# Mutating a nanobody against a Streptomyces RidA family protein

The target, a RidA family protein from Streptomyces: MPLDAHGKLVGEGDAVRQARQVVANLEEQLRAVGSGLAHVVATDVYVVSTDPAALSAVWDVVESSGLSTGPHSSTLLGVACLGYTGQLVEITATAVVPEPS

The starting nanobody, numbered sequentially along the chain, as is the target: QVQLVESGGGLVQPGGSLRLSCAASGFILSKYGNYWVRQAPGKGPEWLSHMASRTGSTKYTDSVKGRFTISRDNAKNTLYLQMNSLKPDDTAVYYCVAQNFFSRSPLYWGQGTQVTVSS

Co-folded model of the target and the binder:
């Protein structure tokens, strides 16, 4: 979800800004359970668009993030809508939780 | 026929340098995420470096940051790893890997090239 700490939508009308927020939120959620972006083994990336250029722009955000530390299984899709009003991007992730050192 | 072929490995003294090459055929390397990975005897694989598909931006694991440099020559469809300040702990088989992040496709792996760092 591209929401800030107060639950407000970040980057209305701006899929790239939403993508940055979603990755930041994912990292926070993973950190809270002792994991991180580097431990993600699968993602699904959803973009509200029919234009492949918009999908590529969102993927550039993913590839510039810690999600690209190692390869993972991924799917990138254009979709008609997402469940939150104004939401243009969603990323779901599956991660391994490493053993405490 | 998708193929990745690594070369440039060998025996080198500590502090030395090597440049590894990975020639790709059957696909365009820059349309995929590109990685270097190594596997030392008795250890699991260690992901060393990543080059992004479109932007070409690079990332490195901490153990090689500042010593290793990933690069790509798109005209030759070839990925490189410049390895400087080599240490005995860098001894491993080095693989290049390509992945299409847009679908749940398998990873494409090379056969590997041996790098041995010893006096």
């Amino acid at each position: 979800m591209p929401l800030d700490a107060h639950g407000k939508l970040v980057g209305e009308g701006d899929a790239v800004r939403q993508a940055r927020q979603v990755v930041a939120n994912l990292e926070e959620q993973l950190r809270a359970v002792g994991s991180g972006l580097a431990h993600v083994v699968a993602t699904d990336v959803y973009v509200v668009s029919t234009d492949p250029a918009a999908l590529s722009a969102v993927w550039d955000v993913v590839e510039s993030s810690g999600l690209s530390t190692g390869p993972h299984s991924s799917t990138l899709l254009g979709v008609a809508c997402l469940g939150y009003t104004g939401q243009l991007v969603e990323i779901t992730a599956t991660a391994v939780v490493p053993e405490p050192s | 026929q998708v193929q990745l072929v690594e070369s440039g490995g060998g025996l080198v003294q500590p502090g030395g340098s090597l440049r590894l090459s990975c020639a790709a055929s059957g696909f365009i390397l820059s349309k995929y995420g590109n990685y270097w990975v190594r596997q030392a005897p008795g250890k699991g694989p260690e992901w060393l470096s990543h080059m992004a598909s479109r932007t070409g931006s690079t990332k490195y694991t901490d153990s090689v940051k500042g010593r290793f440099t990933i690069s790509r020559d798109n005209a030759k469809n070839t990925l490189y790893l410049q390895m400087n300040s080599l240490k005995p702990d860098d001894t491993a088989v080095y693989y290049c890997v390509a992945q299409n992040f847009f679908s749940r496709s398998p990873l494409y792996w090379g056969q590997g090239t041996q790098v041995t760092v010893s006096s």

No experiments stand behind the structures or binding outcomes here; all are predictions.

## The three CDR loops

What does I28T/A52G/Q99K do to the nanobody's binding?

Result: Predicted binding becomes weaker. The variant changes one residue in each CDR, but neither it nor the starting design settles into a reliable pose, so no contacts explain the drop. The starting design remains the current lead.

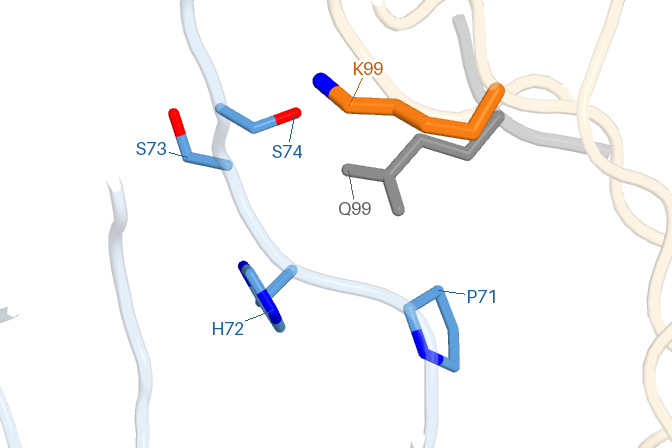
Binder mutation Q99K with target P71, H72, S73 and S74, showing the old side chain in gray, the new in orange and target residues in blue. In every panel, a dashed line is a polar contact in that particular model; the description keeps to bonds found in a majority of the models.

Does Y35P/F101M/L107I raise binding?

Result: It doesn't; it lowers predicted binding. Two aromatic rings go, in CDR1 and CDR3, and proline restricts the backbone. With no dependable pose, the cause stays open.

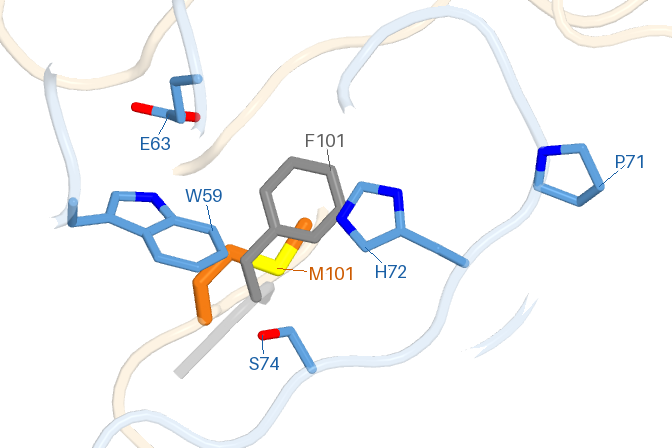
Binder F101M with target W59, E63, P71, H72 and S74.

How would you describe the impact of R54P on binding?

Result: Negative, most likely. CDR2 trades a flexible, positive side chain for a rigid ring. Either charge or flexibility could matter, but the placement is too uncertain to say.

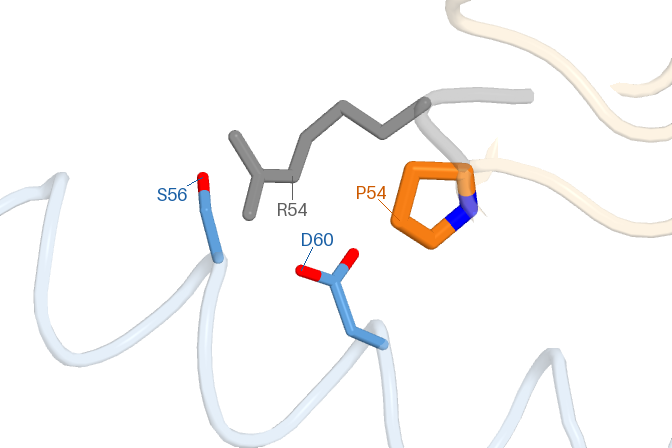
Binder R54P with target S56 and D60.

If the current lead acquires S53K/T55Y/F101Y, which way does binding move?

Result: Downward, the prediction says. CDR2 gains bulk and charge and CDR3 a hydroxyl, yet there is still no trustworthy complex to interpret.

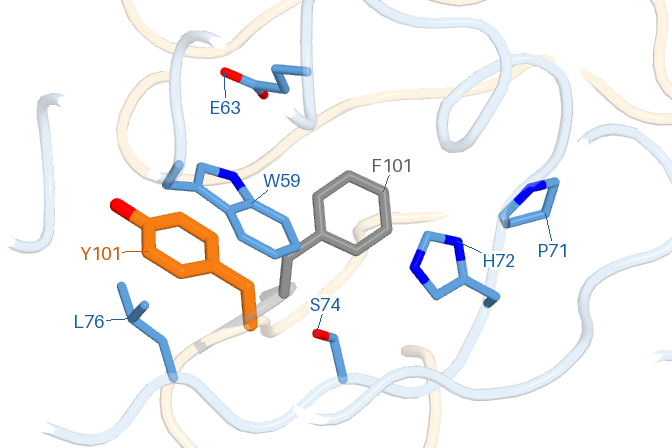
Binder F101Y with target W59, E63, P71, H72, S74 and L76.

Should I worry that A52L might wreck binding?

Result: No, it seems to leave predicted binding about the same. The larger CDR2 side chain brings no clear pose, and the current lead keeps its alanine.

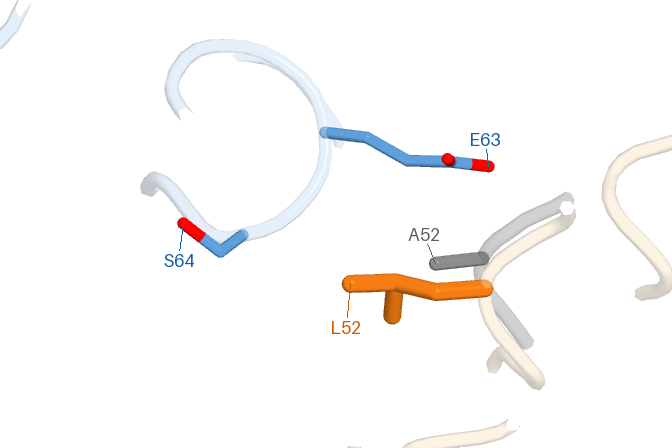
Binder A52L with target E63 and S64.

Could you check whether Y35W gives the target a stronger partner?

Result: Yes, a stronger predicted partner, and it becomes the current lead. A credible pose appears for the first time. Binder W35, in CDR1, hydrogen-bonds to the backbone of target S68 and T69 and rests against G70 and P71.

Tryptophan plausibly suits this loop because it pairs an NH donor with a broad, flat ring. Glycine leaves the backbone exposed, and proline offers a nonpolar surface to lie on.

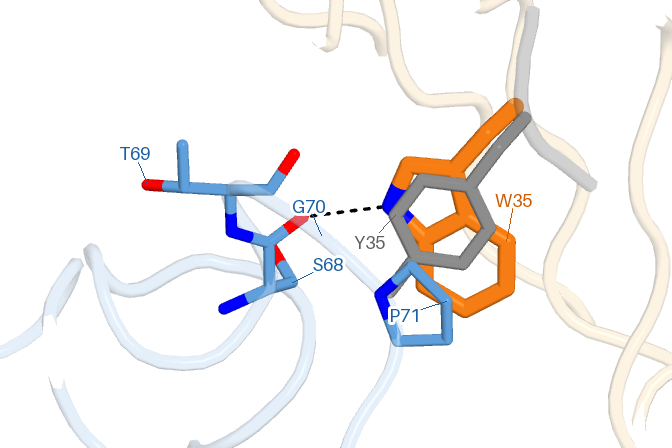
Binder Y35W with target S68, T69, G70 and P71.

## Around target E63 and the neighboring loop

What consequence does G33L/S57T/K59R have for binding?

Result: Predicted binding becomes much weaker, and the pose is no longer reliable. In the current lead, binder G33 in CDR1 grazes target E63. In CDR2, S57 has no lasting contact, while K59 hydrogen-bonds to target S68 and the S65 backbone. This variant alone cannot show which mutation is responsible.

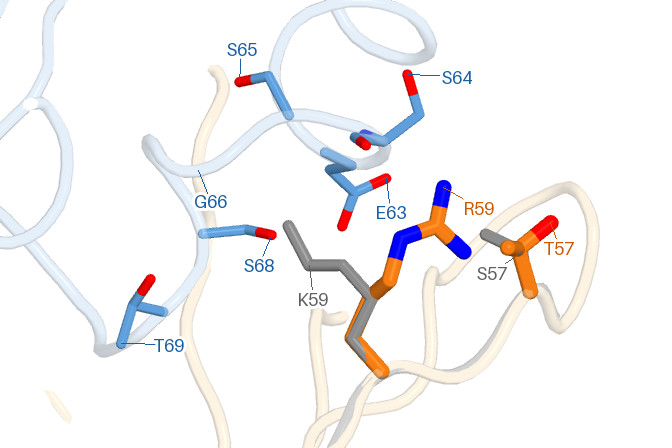
Binder K59R and S57T, laid onto the earlier design's pose, with target E63, S64, S65, G66, S68 and T69.

Does G33L on its own raise binding?

Result: It doesn't; predicted binding falls sharply, again with no clear pose. Leucine alone is therefore enough to cause a loss like the previous one. In this arrangement, there may be too little room beside target E63 for its branched side chain.

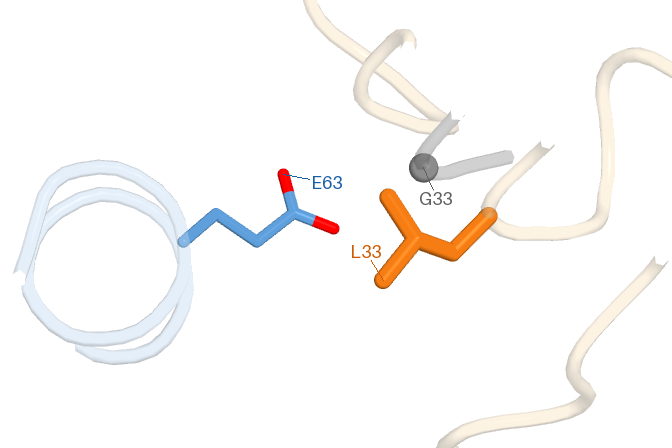
Binder G33L with target E63.

What is the impact of H50Y/A52W/R104H?

Result: Strongly negative, most likely. In the current lead, binder H50 hydrogen-bonds to target S68 and A52 sits against E63. Binder R104, in CDR3, forms a salt bridge with target D44 and hydrogen bonds with S73, S74 and T75.

The variant has no dependable pose. Crowding in CDR2 could be the cause, as could replacing arginine with the shorter, mostly neutral histidine.

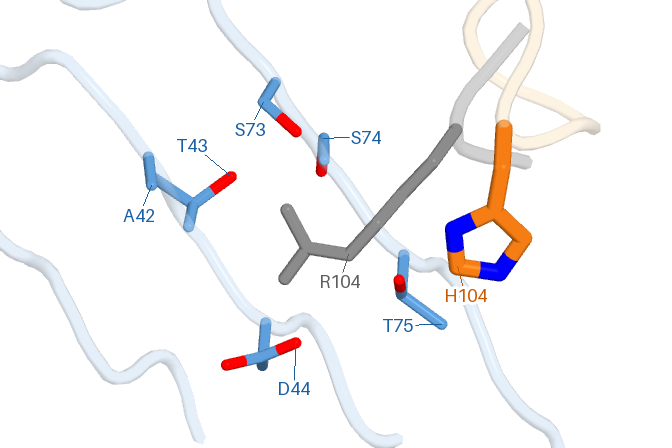
Binder R104H, laid onto the earlier design's pose, with target A42, T43, D44, S73, S74 and T75.

Suppose the current lead takes on G33A/K59D/R104L: where does binding go?

Result: Downward, most likely. Binder A33 brushes target E63 just as glycine did. Binder D59 loses lysine's hydrogen bonds, and L104 only skims target S73 to T75, without the salt bridge. Binder H50 also loses its bond to target S68, and Q99 its packing on P71. Neither aspartate nor leucine can donate side-chain hydrogen bonds as the old residues did, which may explain the decline.

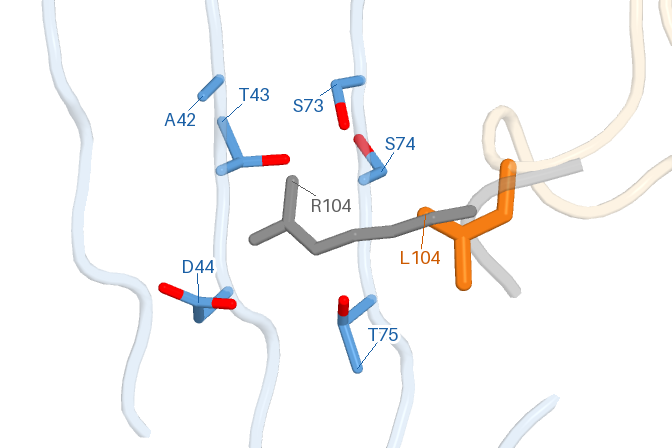
Binder R104L with target A42, T43, D44, S73, S74 and T75.

Is there reason to fear for binding with N34M/K59R/Q99Y?

Result: No, predicted binding improves, and this becomes the current lead. The pose shifts. Binder R59 hydrogen-bonds to the backbone of target S64 and S65 and lies along S65 and G66, a good use of arginine's reach and multiple donors. Binder Y99 gives up glutamine's contacts with target P71 and H72 to pack against and hydrogen-bond with E63. Position 34 makes no consistent contact before or after.

Binder T55 and S57 now meet target S64, and F101 meets S56, while H50 loses its bond to S68 and R104 its bonds to S74 and T75. With so much rearranged, no single mutation can take the credit.

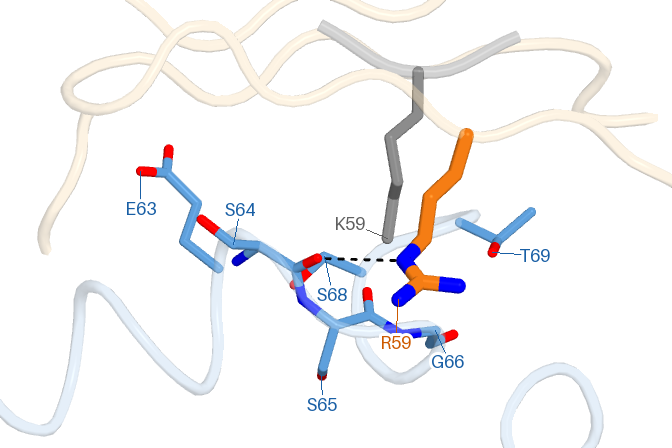
Binder K59R with target E63, S64, S65, G66, S68 and T69.

## The surface from target W59 to P71

Would W35Y/F101R/R104G make a stronger partner than the current lead?

Result: No, a far weaker predicted one, with no reliable pose. Three contact points change together: binder W35 on the target loop, F101 against helix residues S56, W59, D60 and E63, and R104, now against target W59 and E63 and bonded to S68. Any of these losses could contribute.

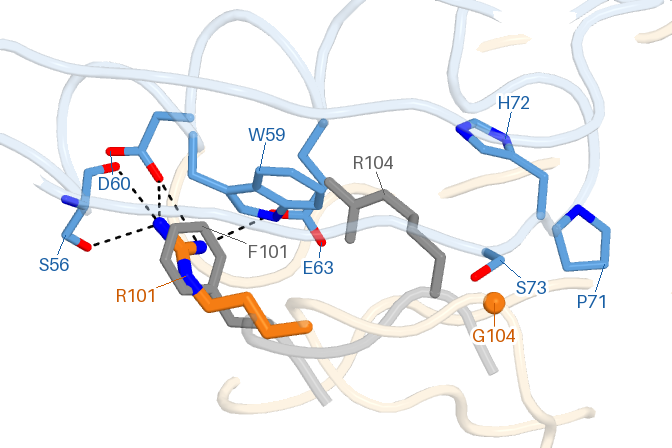
Binder F101R and R104G with target S56, W59, D60, E63, P71, H72 and S73.

What happens to binding with W35L?

Result: Predicted binding becomes much weaker, and the model cannot place the nanobody with confidence. Leucine is hydrophobic, but it has neither the flat ring that covered target G70 and P71 nor a donor for the S68 and T69 backbone. Greasiness alone appears insufficient.

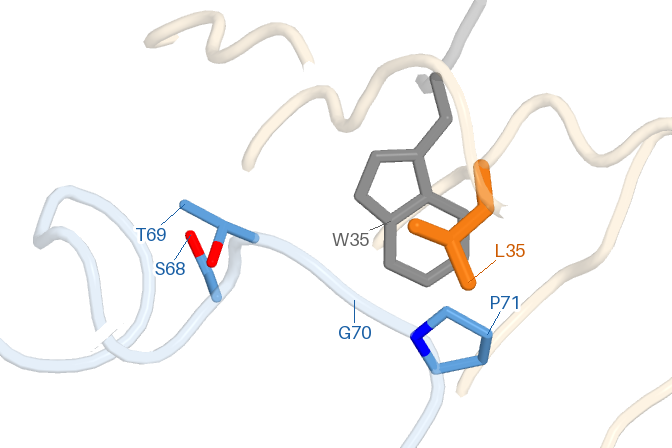
Binder W35L with target S68, T69, G70 and P71.

Does S57T/Y99W raise binding?

Result: It does in the prediction, and both mutations join the current lead. Binder T57 sits against target S64, as serine did. Binder W99 loses tyrosine's contacts with target E63 and only lightly touches W59, P71 and H72.

The larger change is nearby. Binder F101 leaves target S56 and loses a backbone hydrogen bond to W59, but reaches strand residues S74 and L76, while F102 takes over at S56. Binder H50 stops packing on target S68. Better placement of the two phenylalanines may explain the gain, though the mutations are not tested separately.

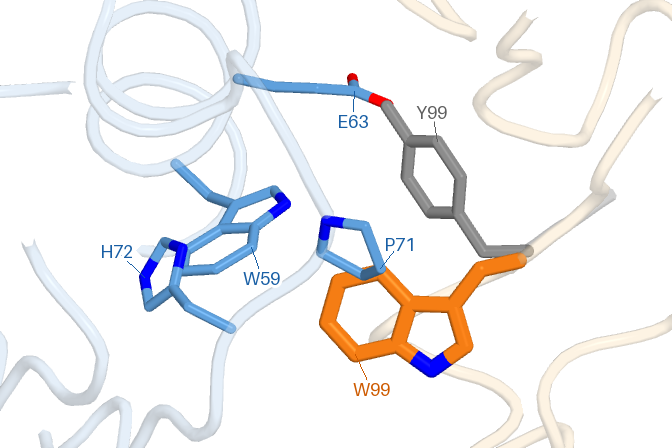
Binder Y99W with target W59, E63, P71 and H72.

## CDR1 and CDR2 facing the helix and loop

How does G33W/H50Y/R59K affect binding?

Result: Very negatively, most likely, and no clear pose survives. Binder G33 and H50 both lay near target E63, so two larger rings may overcrowd that spot. Lysine also replaces the arginine that covered target S65 and G66. These effects cannot be separated.

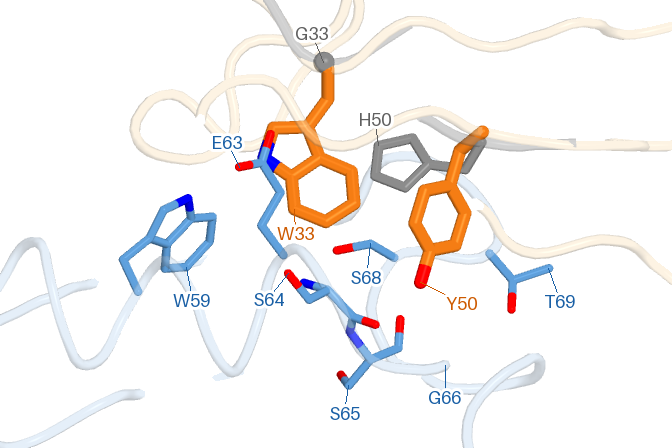
Binder G33W and H50Y, laid onto the earlier design's pose, with target W59, E63, S64, S65, G66, S68 and T69.

If the current lead now acquires G33L, which direction does binding move?

Result: Upward, most likely, and the variant becomes the current lead. Binder L33 packs against target E63, which glycine hardly reached. Binder H50 trades its own packing on E63 for hydrogen bonds to the backbone of target E63, S65 and S68.

This same mutation was very damaging earlier. Since then, binder positions 34, 57, 59 and 99 have changed and the pose has shifted, perhaps making room for leucine. A mutation's value depends on its surroundings.

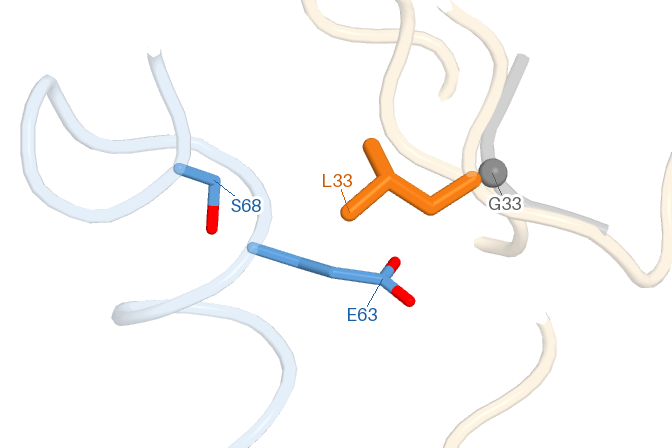
Binder G33L with target E63 and S68.

Should I be worried about W35I?

Result: Yes, binding is predicted to worsen greatly. Binder I35 still rests on target G70 and P71, but the hydrogen bonds to S68 and T69 vanish. Binder H50 and F102 lose contacts too, and new packing by W47 and W99 on the target loop does not compensate. Since tyrosine, which also has a donor, fares worse than tryptophan as well, the site probably needs both the indole's shape and its well-placed NH.

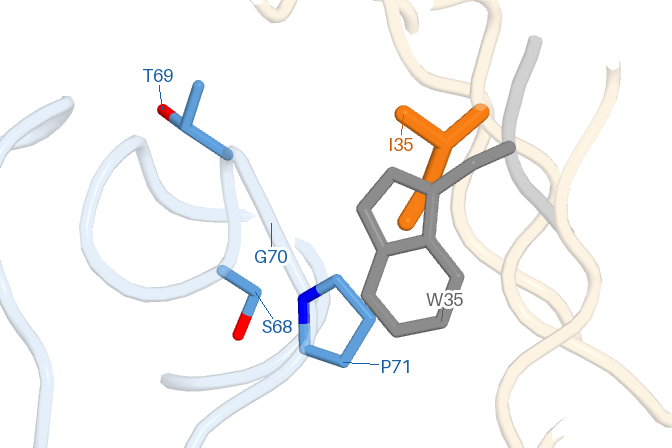
Binder W35I with target S68, T69, G70 and P71.

Does L33D offer the target a stronger partner?

Result: No, a much weaker one by prediction. Binder D33 still lies against target E63, but now two negative charges sit close together and presumably repel. Binder H50 loses its bonds to the target's E63, S65 and S68 backbone, which likely outweighs a new hydrogen bond from binder T57 to target S64.

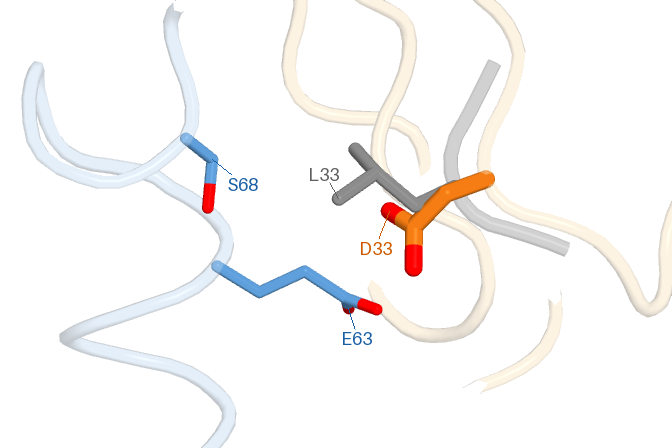
Binder L33D with target E63 and S68.

What consequence does S53N/R59Q/L107F have?

Result: Predicted binding becomes much weaker. Binder N53 keeps its backbone hydrogen bond to target E63 but loses the one serine's side chain made. Binder Q59 gains a bond to the target's S64 backbone and stays on S65, but leaves G66. Binder F107 packs on target P71 as leucine did, while W35 loses that contact. The bigger ring may displace W35, though no mutation is isolated here.

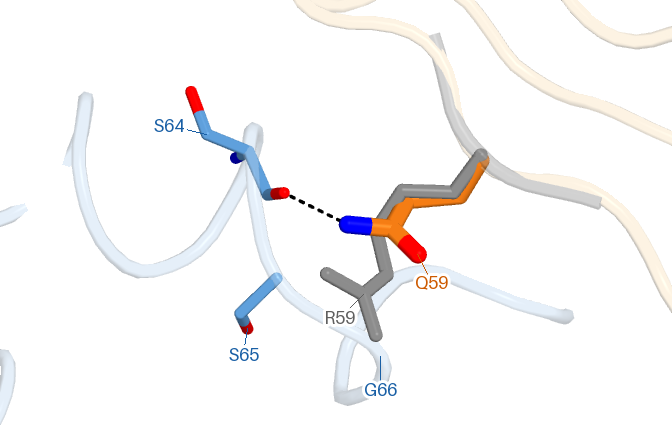
Binder R59Q with target S64, S65 and G66.

## What this target wants

The best design carries G33L/N34M/Y35W/S57T/K59R/Q99W. It is predicted to bind far better than the start, with a confidently modelled interface.

Its sequence: QVQLVESGGGLVQPGGSLRLSCAASGFILSKYLMWWVRQAPGKGPEWLSHMASRTGTTRYTDSVKGRFTISRDNAKNTLYLQMNSLKPDDTAVYYCVAWNFFSRSPLYWGQGTQVTVSS

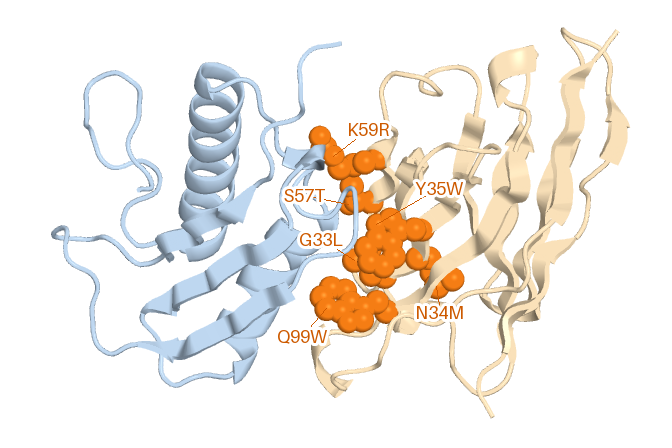
The whole final complex, with the target in pale blue, the binder in pale orange and side chains that differ from the start as orange spheres.

On the target's S68 to P71 loop, the predictions favor tryptophan at binder position 35, supplying both backbone hydrogen bonds and flat packing. Framework W47 and CDR3 L107 help cover P71.

Around target E63, they favor an uncharged, medium-sized side chain at binder 33, though leucine helps only in the later pose. Binder H50 bonds to the target backbone, A52 fits close to the helix and S53 bonds to E63. Binder R54 pairs with target D60, T55 and T57 meet S64, and the long R59 lies over S65 and G66.

Over target W59, S56, S74 and L76, the favored design places aromatic rings: binder W99, F101 and F102. Evidence for these and most CDR2 preferences comes from modelled contacts and combined mutations, so it is less firm than for positions 33 and 35.

The predictions argue against aliphatic replacements for binder W35 and a negative charge beside target E63. More tentatively, they discourage large rings at binder 33, 50 and 52, and shorter side chains at 59.